An antibody Fv against ribosomal protein uS15c

The target was small ribosomal subunit protein uS15c from Polypodiidae: MKEHKPIQEYISDKKKNTGFTASQIFYLSDRVLKLTSHLQIHTKDYSSQIGLWKLLGRRKKLLAYIYKRNTGLFRRIVKDLGLRGLKNV

The starting binder was an antibody Fv: VH: EVQLLESGGGLVQPGGSLRLSCAASGFLFGLFAMSWVRQAPGKGLEWVSSIDTLGDSIYYADSVKGRFTISRDNSKNTLYLQMNSLRAEDTAVYYCARSTETSFGYSTGFGVWGQGTTVTVSS VL: QAVLTQPASLSASPGASASLTCTLRSGLKVGDNNIYWYQQKPGSPPQYLLRYGSYSIKQQGSGVPSRFSGSKDASANAGILLISGLQSEDEADYYCMIWHSDDDVFGGGTKLTVL

Predicted starting complex, target first:
């Protein structure tokens, strides 16, 4: 019997160590999208470029944490975000 | 303003080679994964190959593995596709595509498309 | 057999709504997949419309009208592209796509005719 639990319910379940980290990953992903859109208009905003690199690094670190604690959740998160080829987790 | 411009298509005999280029402008090329997608005349879309932001991860459709090589030069804002051992079934319009978002590594999705360059493989 | 199946054609009247389906093969679950949608008008390259996942941030393509939306039908194991308030310029080919294994896989496409 397959149990399919929506990621939102998993994020809301504060009994698991990874729920807060997962919500931070989605928050950072929203910021990555917004900053990407900003930089397509303001291509020479080097401060925002540095900020974008920091957001990407922080998200990668949080993904590595999830991978160690809950590999099943990690696979669902990266597939939902469309992120593959992450080698340094 | 964001632009992808393919070039290098043409007529070639079976067994021949072509090198496609995609010149990118209006965005930070090095922050996006890049892909090639093709469309045979009267047919649907077929993914060909993708390359991550730094060129560390590369993926190929089974139909082109061992014959095609994707590469990028971030200093020139250019994506390449070296096509060797061409076959009639490789005849298509080849599109350059940019990922929908930035990432470290590869991000799925084709957010921006070029106009395409036509490759015809015929004797 | 095919990873994604789309009906070859669909017709709808101006002002009506069209539901375009993208069915995943047995063994794949629509709830586990981020579904990407593309529009292609005759003689033009494809354009990104939107993606629809489980809880990922929804992403509408730049300049894509809000009358385009995505959803999933778990009972049919399908992604859905809904186009409301159909206009003549919506007449096009529509492709769905998922990440499957190491590949990006397209459906066969649906030709939408607005009568």
């Amino acid at each position: 019997m397959k149990e399919h639990k929506p990621i939102q319910e998993y994020i809301s379940d504060k009994k698991k160590n990874t729920g807060f980290t997962a919500s931070q990953i989605f928050y950072l992903s929203d910021r990555v999208l917004k900053l990407t859109s900003h930089l397509q208009i303001h291509t020479k905003d080097y401060s925002s470029q540095i900020g974008l690199w920091k957001l990407l690094g922080r998200r990668k670190k949080l993904l590595a944490y999830i991978y160690k604690r809950n590999t099943g959740l990690f696979r669902r998160i990266v597939k939902d975000l469309g992120l593959r080829g992450l080698k340094n987790v | 303003e964001v632009q992808l411009l393919e070039s290098g298509g043409g007529l070639v005999q079976p067994g021949g080679s072509l090198r496609l280029s995609c010149a990118a402008s209006g965005f930070l090329f090095g922050l996006f994964a890049m892909s090639w997608v093709r469309q045979a005349p009267g047919k649907g879309l077929e993914w060909v190959s993708s390359i991550d932001t730094l060129g560390d991860s590369i993926y190929y459709a089974d139909s082109v593995k061992g014959r095609f090589t994707i590469s990028r030069d971030n200093s020139k804002n250019t994506l390449y596709l070296q096509m060797n051992s061409l076959r009639a079934e490789d005849t298509a319009v080849y599109y350059c595509a940019r990922s929908t978002e930035t990432s470290f590594g590869y991000s799925t999705g084709f957010g921006v498309w070029g106009q395409g360059t036509t490759v015809t493989v015929s004797s | 057999q095919a990873v994604l199946t789309q009906p070859a054609s669909l017709s709808a009247s101006p002002g009506a709504s069209a539901s375009l389906t993208c069915t995943l093969r047995s063994g794949l679950k629509v709830g586990d997949n981020n579904i990407y949608w593309y529009q292609q008008k005759p003689g033009s390259p494809p354009q990104y419309l939107l993606r629809y996942g489980s809880y990922s941030i929804k992403q509408q393509g730049s300049g894509v009208p809000s009358r385009f939306s995505g959803s999933k039908d778990a009972s049919a194991n399908a992604g859905i592209l809904l186009i409301s308030g159909l206009q003549s310029e919506d007449e096009a080919d529509y492709y769905c796509m998922i990440w499957h294994s190491d590949d990006d896989v397209f459906g066969g496409g649906t030709k939408l005719t607005v009568l």

Binder residues are marked HC (heavy chain) or LC (light chain) and numbered sequentially along each chain; unmarked residues belong to the target. The site combined a helical surface, including T36, L52, W53 and L56, with a helix end at K79 and D80 and the following loop through G82 and R84. HC CDR3 reached both regions, while the LC lay mainly against the second and near the target's N terminus. All structures and binding effects described here were computed, and none was measured.

The first variant carried HC T102A, at a CDR3 threonine that hydrogen-bonded to T36 and rested against L52. Of the two designs, the variant was the better predicted binder, and it became the incumbent, the best design so far and the basis for further mutation. Alanine kept the L52 contact and bonded to T36 through its backbone, suggesting that a small side chain sufficed.

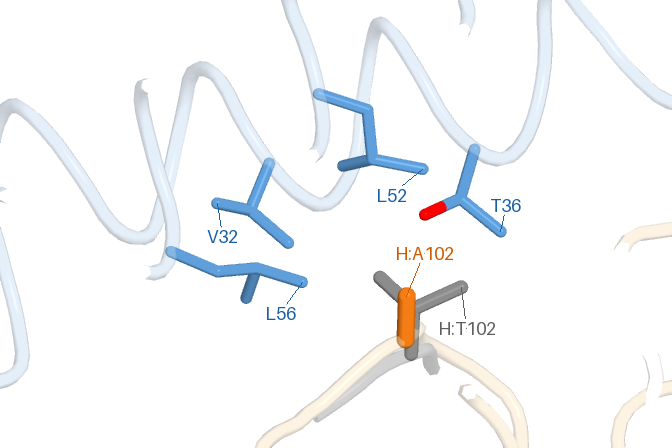
HC T102A is shown with V32, T36, L52 and L56, with the old side chain gray, the new one orange and target residues blue. Throughout, dashed lines are the polar contacts of just the one model drawn; the text counts only contacts that most of the models share.

HC T108L was paired with LC N34D. The threonine hydrogen-bonded to the G82 backbone through both main chain and side chain, and the asparagine bonded to the D80 backbone. Modeling suggested that the pair loosened binding greatly, and it was dropped. No reliable pose emerged to explain this, although neither new side chain can ordinarily donate a hydrogen bond.

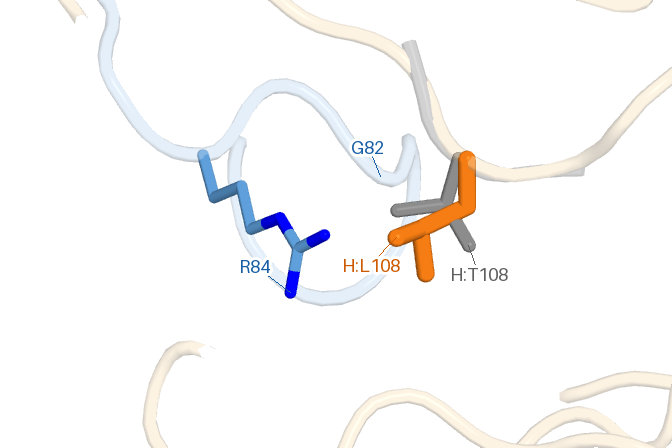
HC T108L is shown with G82 and R84.

HC F104Y added a hydroxyl to a CDR3 ring lying against W53 and L56. In this binder it was predicted to be a neutral change, so phenylalanine stayed. Tyrosine touched L56, G57 and K60, apparently an equivalent way to cover the helix.

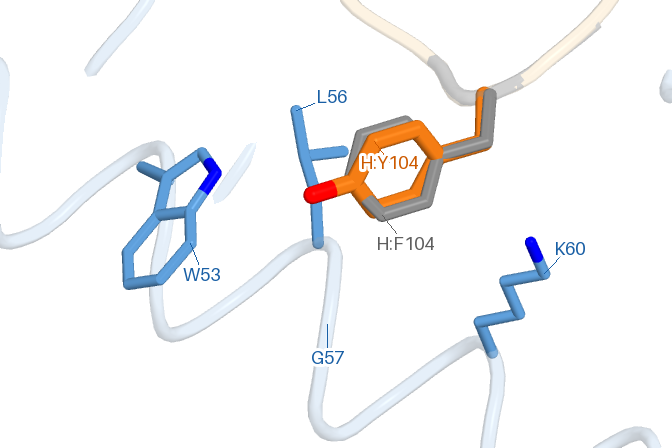
HC F104Y is shown with W53, L56, G57 and K60.

HC S107V replaced a CDR3 serine that only grazed G82 and L83. When it was modeled, the complex was stabilized, and the variant became the incumbent. Valine packed against L83, while HC E101 gained contacts with V32 and T36. A compact nonpolar group probably suited the neighboring leucine better than a hydroxyl did.

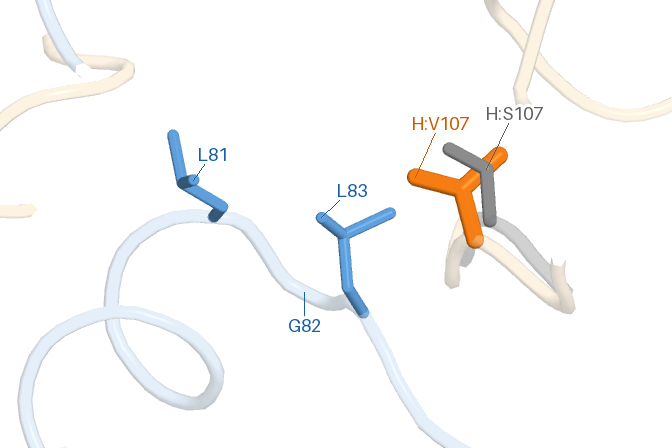
HC S107V is shown with L81, G82 and L83.

HC S103Y and LC W99F came together. The serine lightly touched L56, R59 and L83; the tryptophan, in LC CDR3, spanned K79, G82, L83 and R84 and bonded to K79 through its backbone. The predicted interaction suffered, and neither was kept. Tyrosine reached L83, but phenylalanine retained only R84. Reduced coverage of the loop may have contributed, though this variant could not separate the mutations.

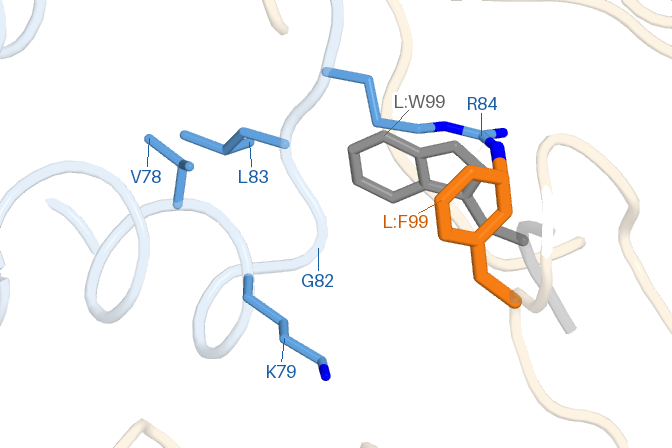
LC W99F is shown with V78, K79, G82, L83 and R84.

HC L28H altered a CDR1 leucine resting on Q49. Neither variant nor incumbent was the clearly better predicted binder, and leucine remained. Histidine scarcely reached Q49, while the HC D56 backbone gained a hydrogen bond to K87. The Q49 contact was perhaps minor, or its loss was offset.

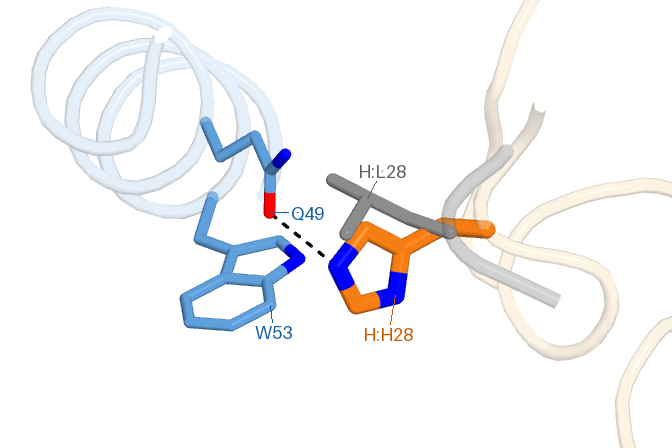
HC L28H is shown with Q49 and W53.

HC S103Q lengthened the CDR3 serine beside L56, R59 and L83. The modeled complex indicated looser binding, so the incumbent stood. Glutamine hydrogen-bonded to R59 and met L83, and HC E101 formed a salt bridge with R59, but LC Y55 lost I7 and F26. Accommodating the longer side chain may have cost packing elsewhere.

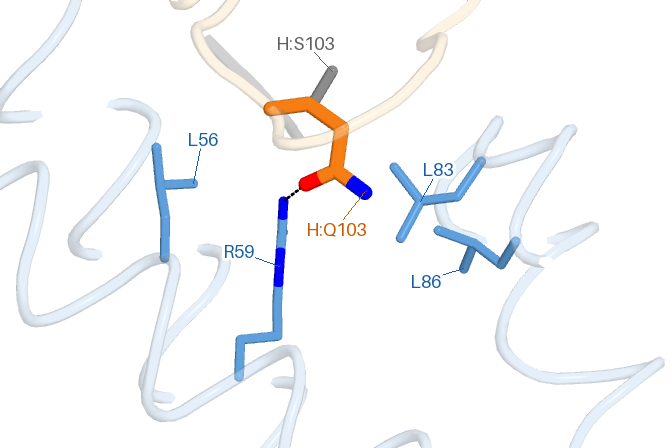
HC S103Q is shown with L56, R59, L83 and L86.

LC D32W replaced a CDR1 aspartate that just brushed K79. It was neutral for predicted binding and was not retained. Tryptophan lay against H4 and R76, and LC I57 gained F26, suggesting that extra contact at this edge was worth little.

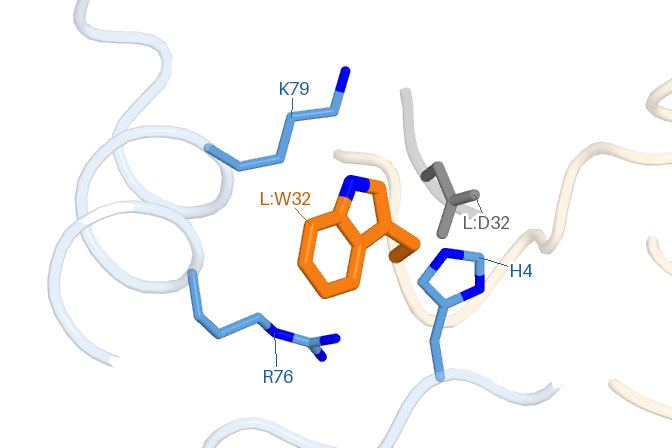
LC D32W is shown with H4, R76 and K79.

HC F104L was combined with LC N34W. In the incumbent, the phenylalanine covered W53, L56, G57 and K60, and the CDR1 asparagine bonded to the D80 backbone. The modeled complex was strongly destabilized, and the pair was discarded. Leucine held only L56, while tryptophan bonded to the K79 and D80 backbones and pressed against D80, L81 and G82. The binder shifted, losing the backbone bond between HC Y106 and R84 and the HC T108 side-chain bond to G82. Either lost helix coverage or added bulk beside the loop could have been responsible.

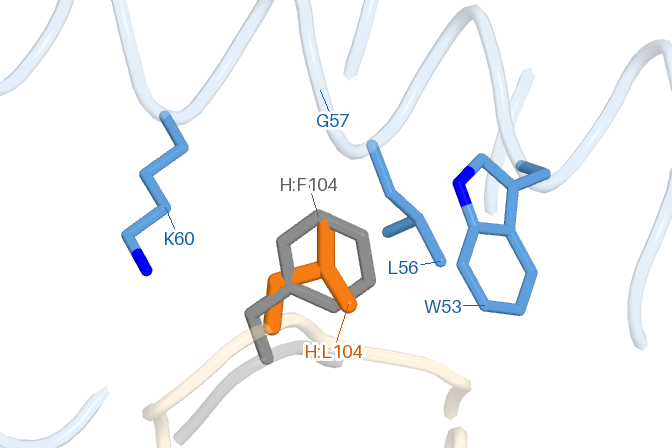
HC F104L is shown with W53, L56, G57 and K60.

HC Y106Q and LC N34H changed a tyrosine that lay against R84 and paired with its backbone, and the asparagine bonded to D80. The computed interaction suffered badly, leaving the incumbent in place. Both replacements preserved those contacts, but HC Y59 lost R84, and HC E101 lost V32 and T36. The local contacts did not explain so large an effect.

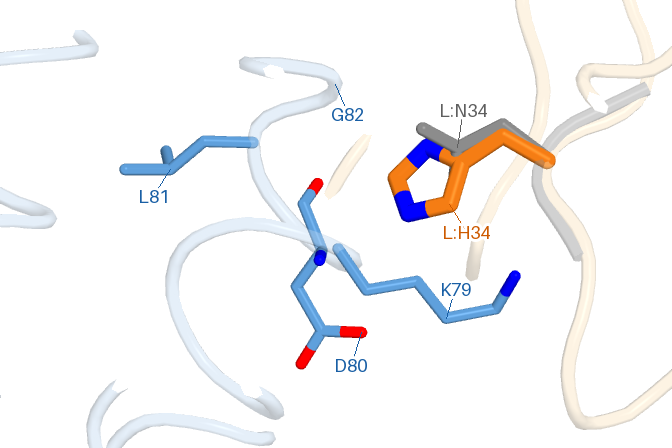
LC N34H is shown with K79, D80, L81 and G82.

HC S103F put a ring where serine skirted L56, R59 and L83. Of the two designs, the incumbent was the better predicted binder and was kept. Phenylalanine packed against L83 and L86, but HC E101 lost its packing on T36, HC A102 its bond to T36, and HC F104 its K60 contact. As with glutamine, and consistent with the tyrosine variant, a larger residue seemed to gain local contact at the expense of the wider fit.

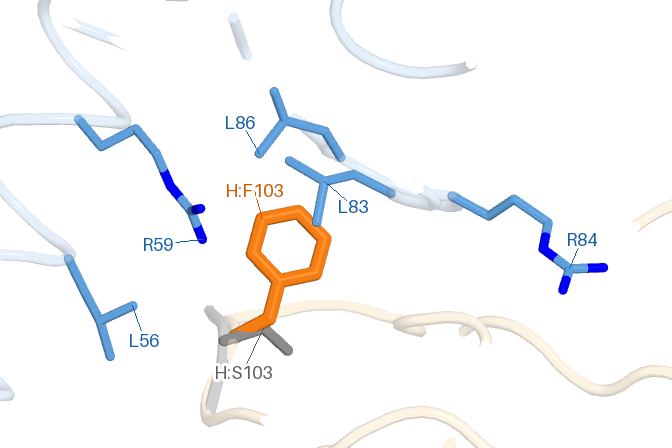
HC S103F is shown with L56, R59, L83, R84 and L86.

HC D52N and HC L54D changed CDR2, where the aspartate hardly touched G85 and the leucine had no consistent target contact. The model suggested that the pair tightened binding, and this variant became the incumbent. Asparagine hydrogen-bonded to the G85 backbone and the new aspartate formed a salt bridge with K87, although HC V107 lost its L83 packing. The pair plausibly worked by offering the backbone a donor while moving negative charge toward the lysine; neither mutation was tested alone.

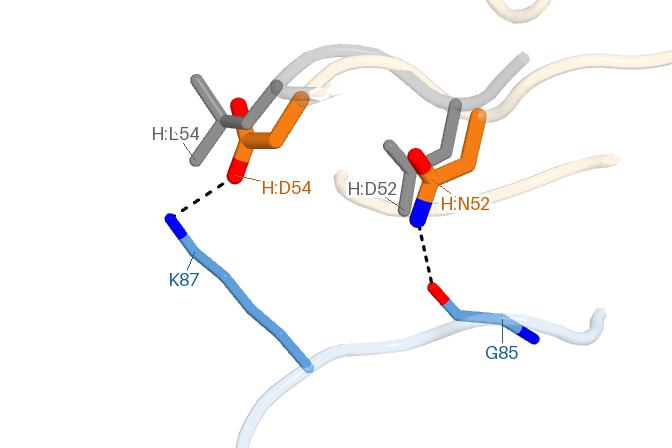
HC D52N and HC L54D are shown with G85 and K87.

HC T108A trimmed the threonine that packed against G82 and now hydrogen-bonded to both G82 and R84. It was a setback for predicted binding, and threonine stayed. Alanine only skimmed G82 and L83, and HC N52 lost its bond to G85. The hydroxyl, also absent from the earlier leucine, probably helped hold the target loop in position.

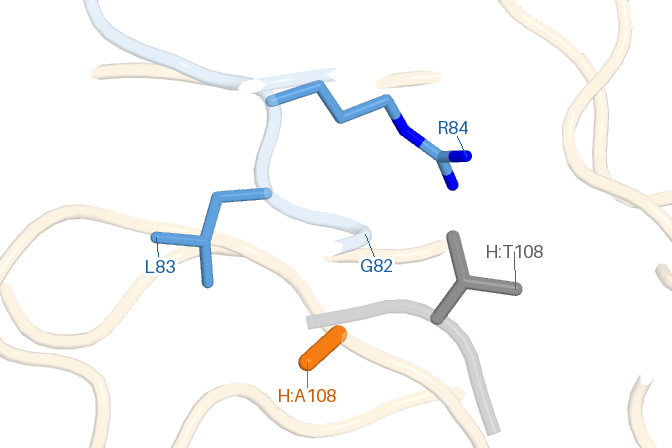
HC T108A is shown with G82, L83 and R84.

LC W99E exchanged the tryptophan spanning K79, G82, L83 and R84 for an acid. When it was modeled, the complex was greatly destabilized, and the mutation was rejected. Glutamate packed only against G82, and despite new contacts elsewhere, HC Y106 lost its backbone bond to R84. A charge complementary to the nearby basic residues apparently could not replace the broad indole surface.

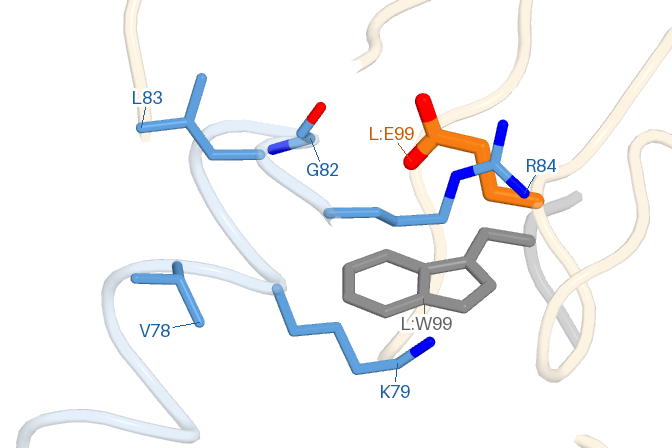
LC W99E is shown with V78, K79, G82, L83 and R84.

LC W99L substituted an aliphatic side chain for the same tryptophan. The predicted interaction suffered severely, and tryptophan remained. Leucine kept only R84, and hydrogen bonds from HC N52 and HC T108 to the loop disappeared. Together with the phenylalanine variant, this suggested that hydrophobicity was insufficient without the reach of the indole.

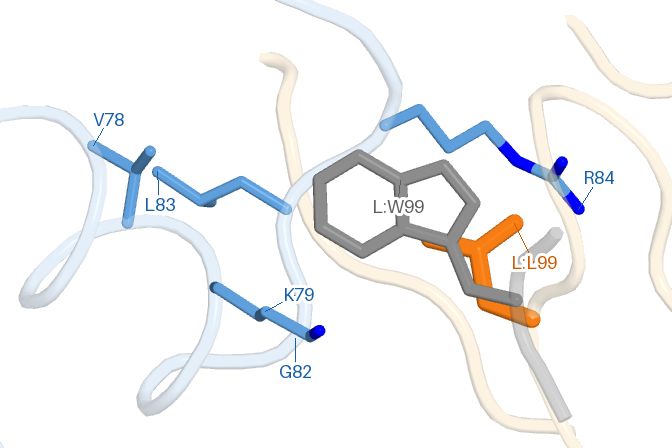
LC W99L is shown with V78, K79, G82, L83 and R84.

LC S101E changed a CDR3 serine in marginal contact with R84. Neither design was predicted to bind appreciably better, so the incumbent was retained. Glutamate likewise hardly met R84, presumably leaving its charge too distant to matter.

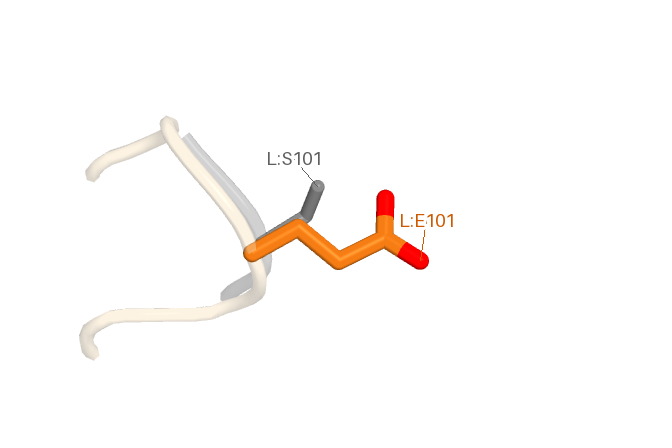
LC S101E is shown with no target residue near enough to draw.

The best design overall carried HC D52N, HC L54D, HC T102A and HC S107V, and was predicted to bind far better than the start: VH: EVQLLESGGGLVQPGGSLRLSCAASGFLFGLFAMSWVRQAPGKGLEWVSSINTDGDSIYYADSVKGRFTISRDNSKNTLYLQMNSLRAEDTAVYYCARSTEASFGYVTGFGVWGQGTTVTVSS VL: QAVLTQPASLSASPGASASLTCTLRSGLKVGDNNIYWYQQKPGSPPQYLLRYGSYSIKQQGSGVPSRFSGSKDASANAGILLISGLQSEDEADYYCMIWHSDDDVFGGGTKLTVL

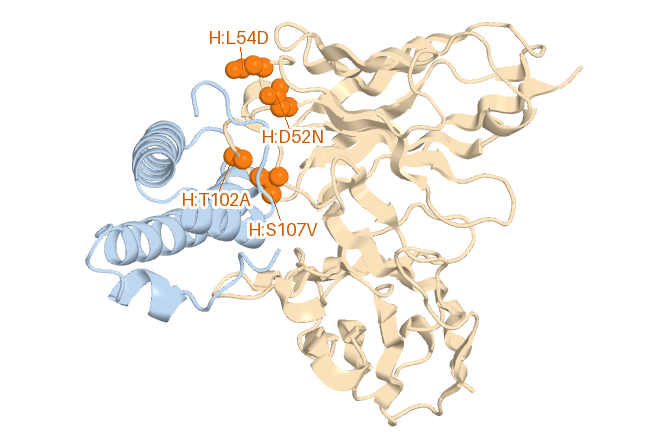
The final complex is shown with the target pale blue, the binder pale orange and the side chains that differ from the start as orange spheres.

The predictions favored a binder that gripped the target from K79 to K87, with tryptophan at LC 99 for broad packing and threonine at HC 108 for hydrogen bonding. They also favored a compact nonpolar residue at HC 107, and an amide at HC 52 together with an acid at HC 54. HC Y106 and LC N34 bonded to the target backbone, though neither was varied alone, and LC D104 formed a salt bridge with R84. On the helical surface, the preference was for small residues at HC 102 and HC 103, with either phenylalanine or tyrosine serving at HC 104. The changes to avoid were shrinking LC 99, removing the HC 108 hydroxyl and enlarging HC 103; every pair that replaced LC N34 was also strongly disfavored. Added contacts brought no predicted benefit at the LC 32 edge, or at HC 103, where they displaced others.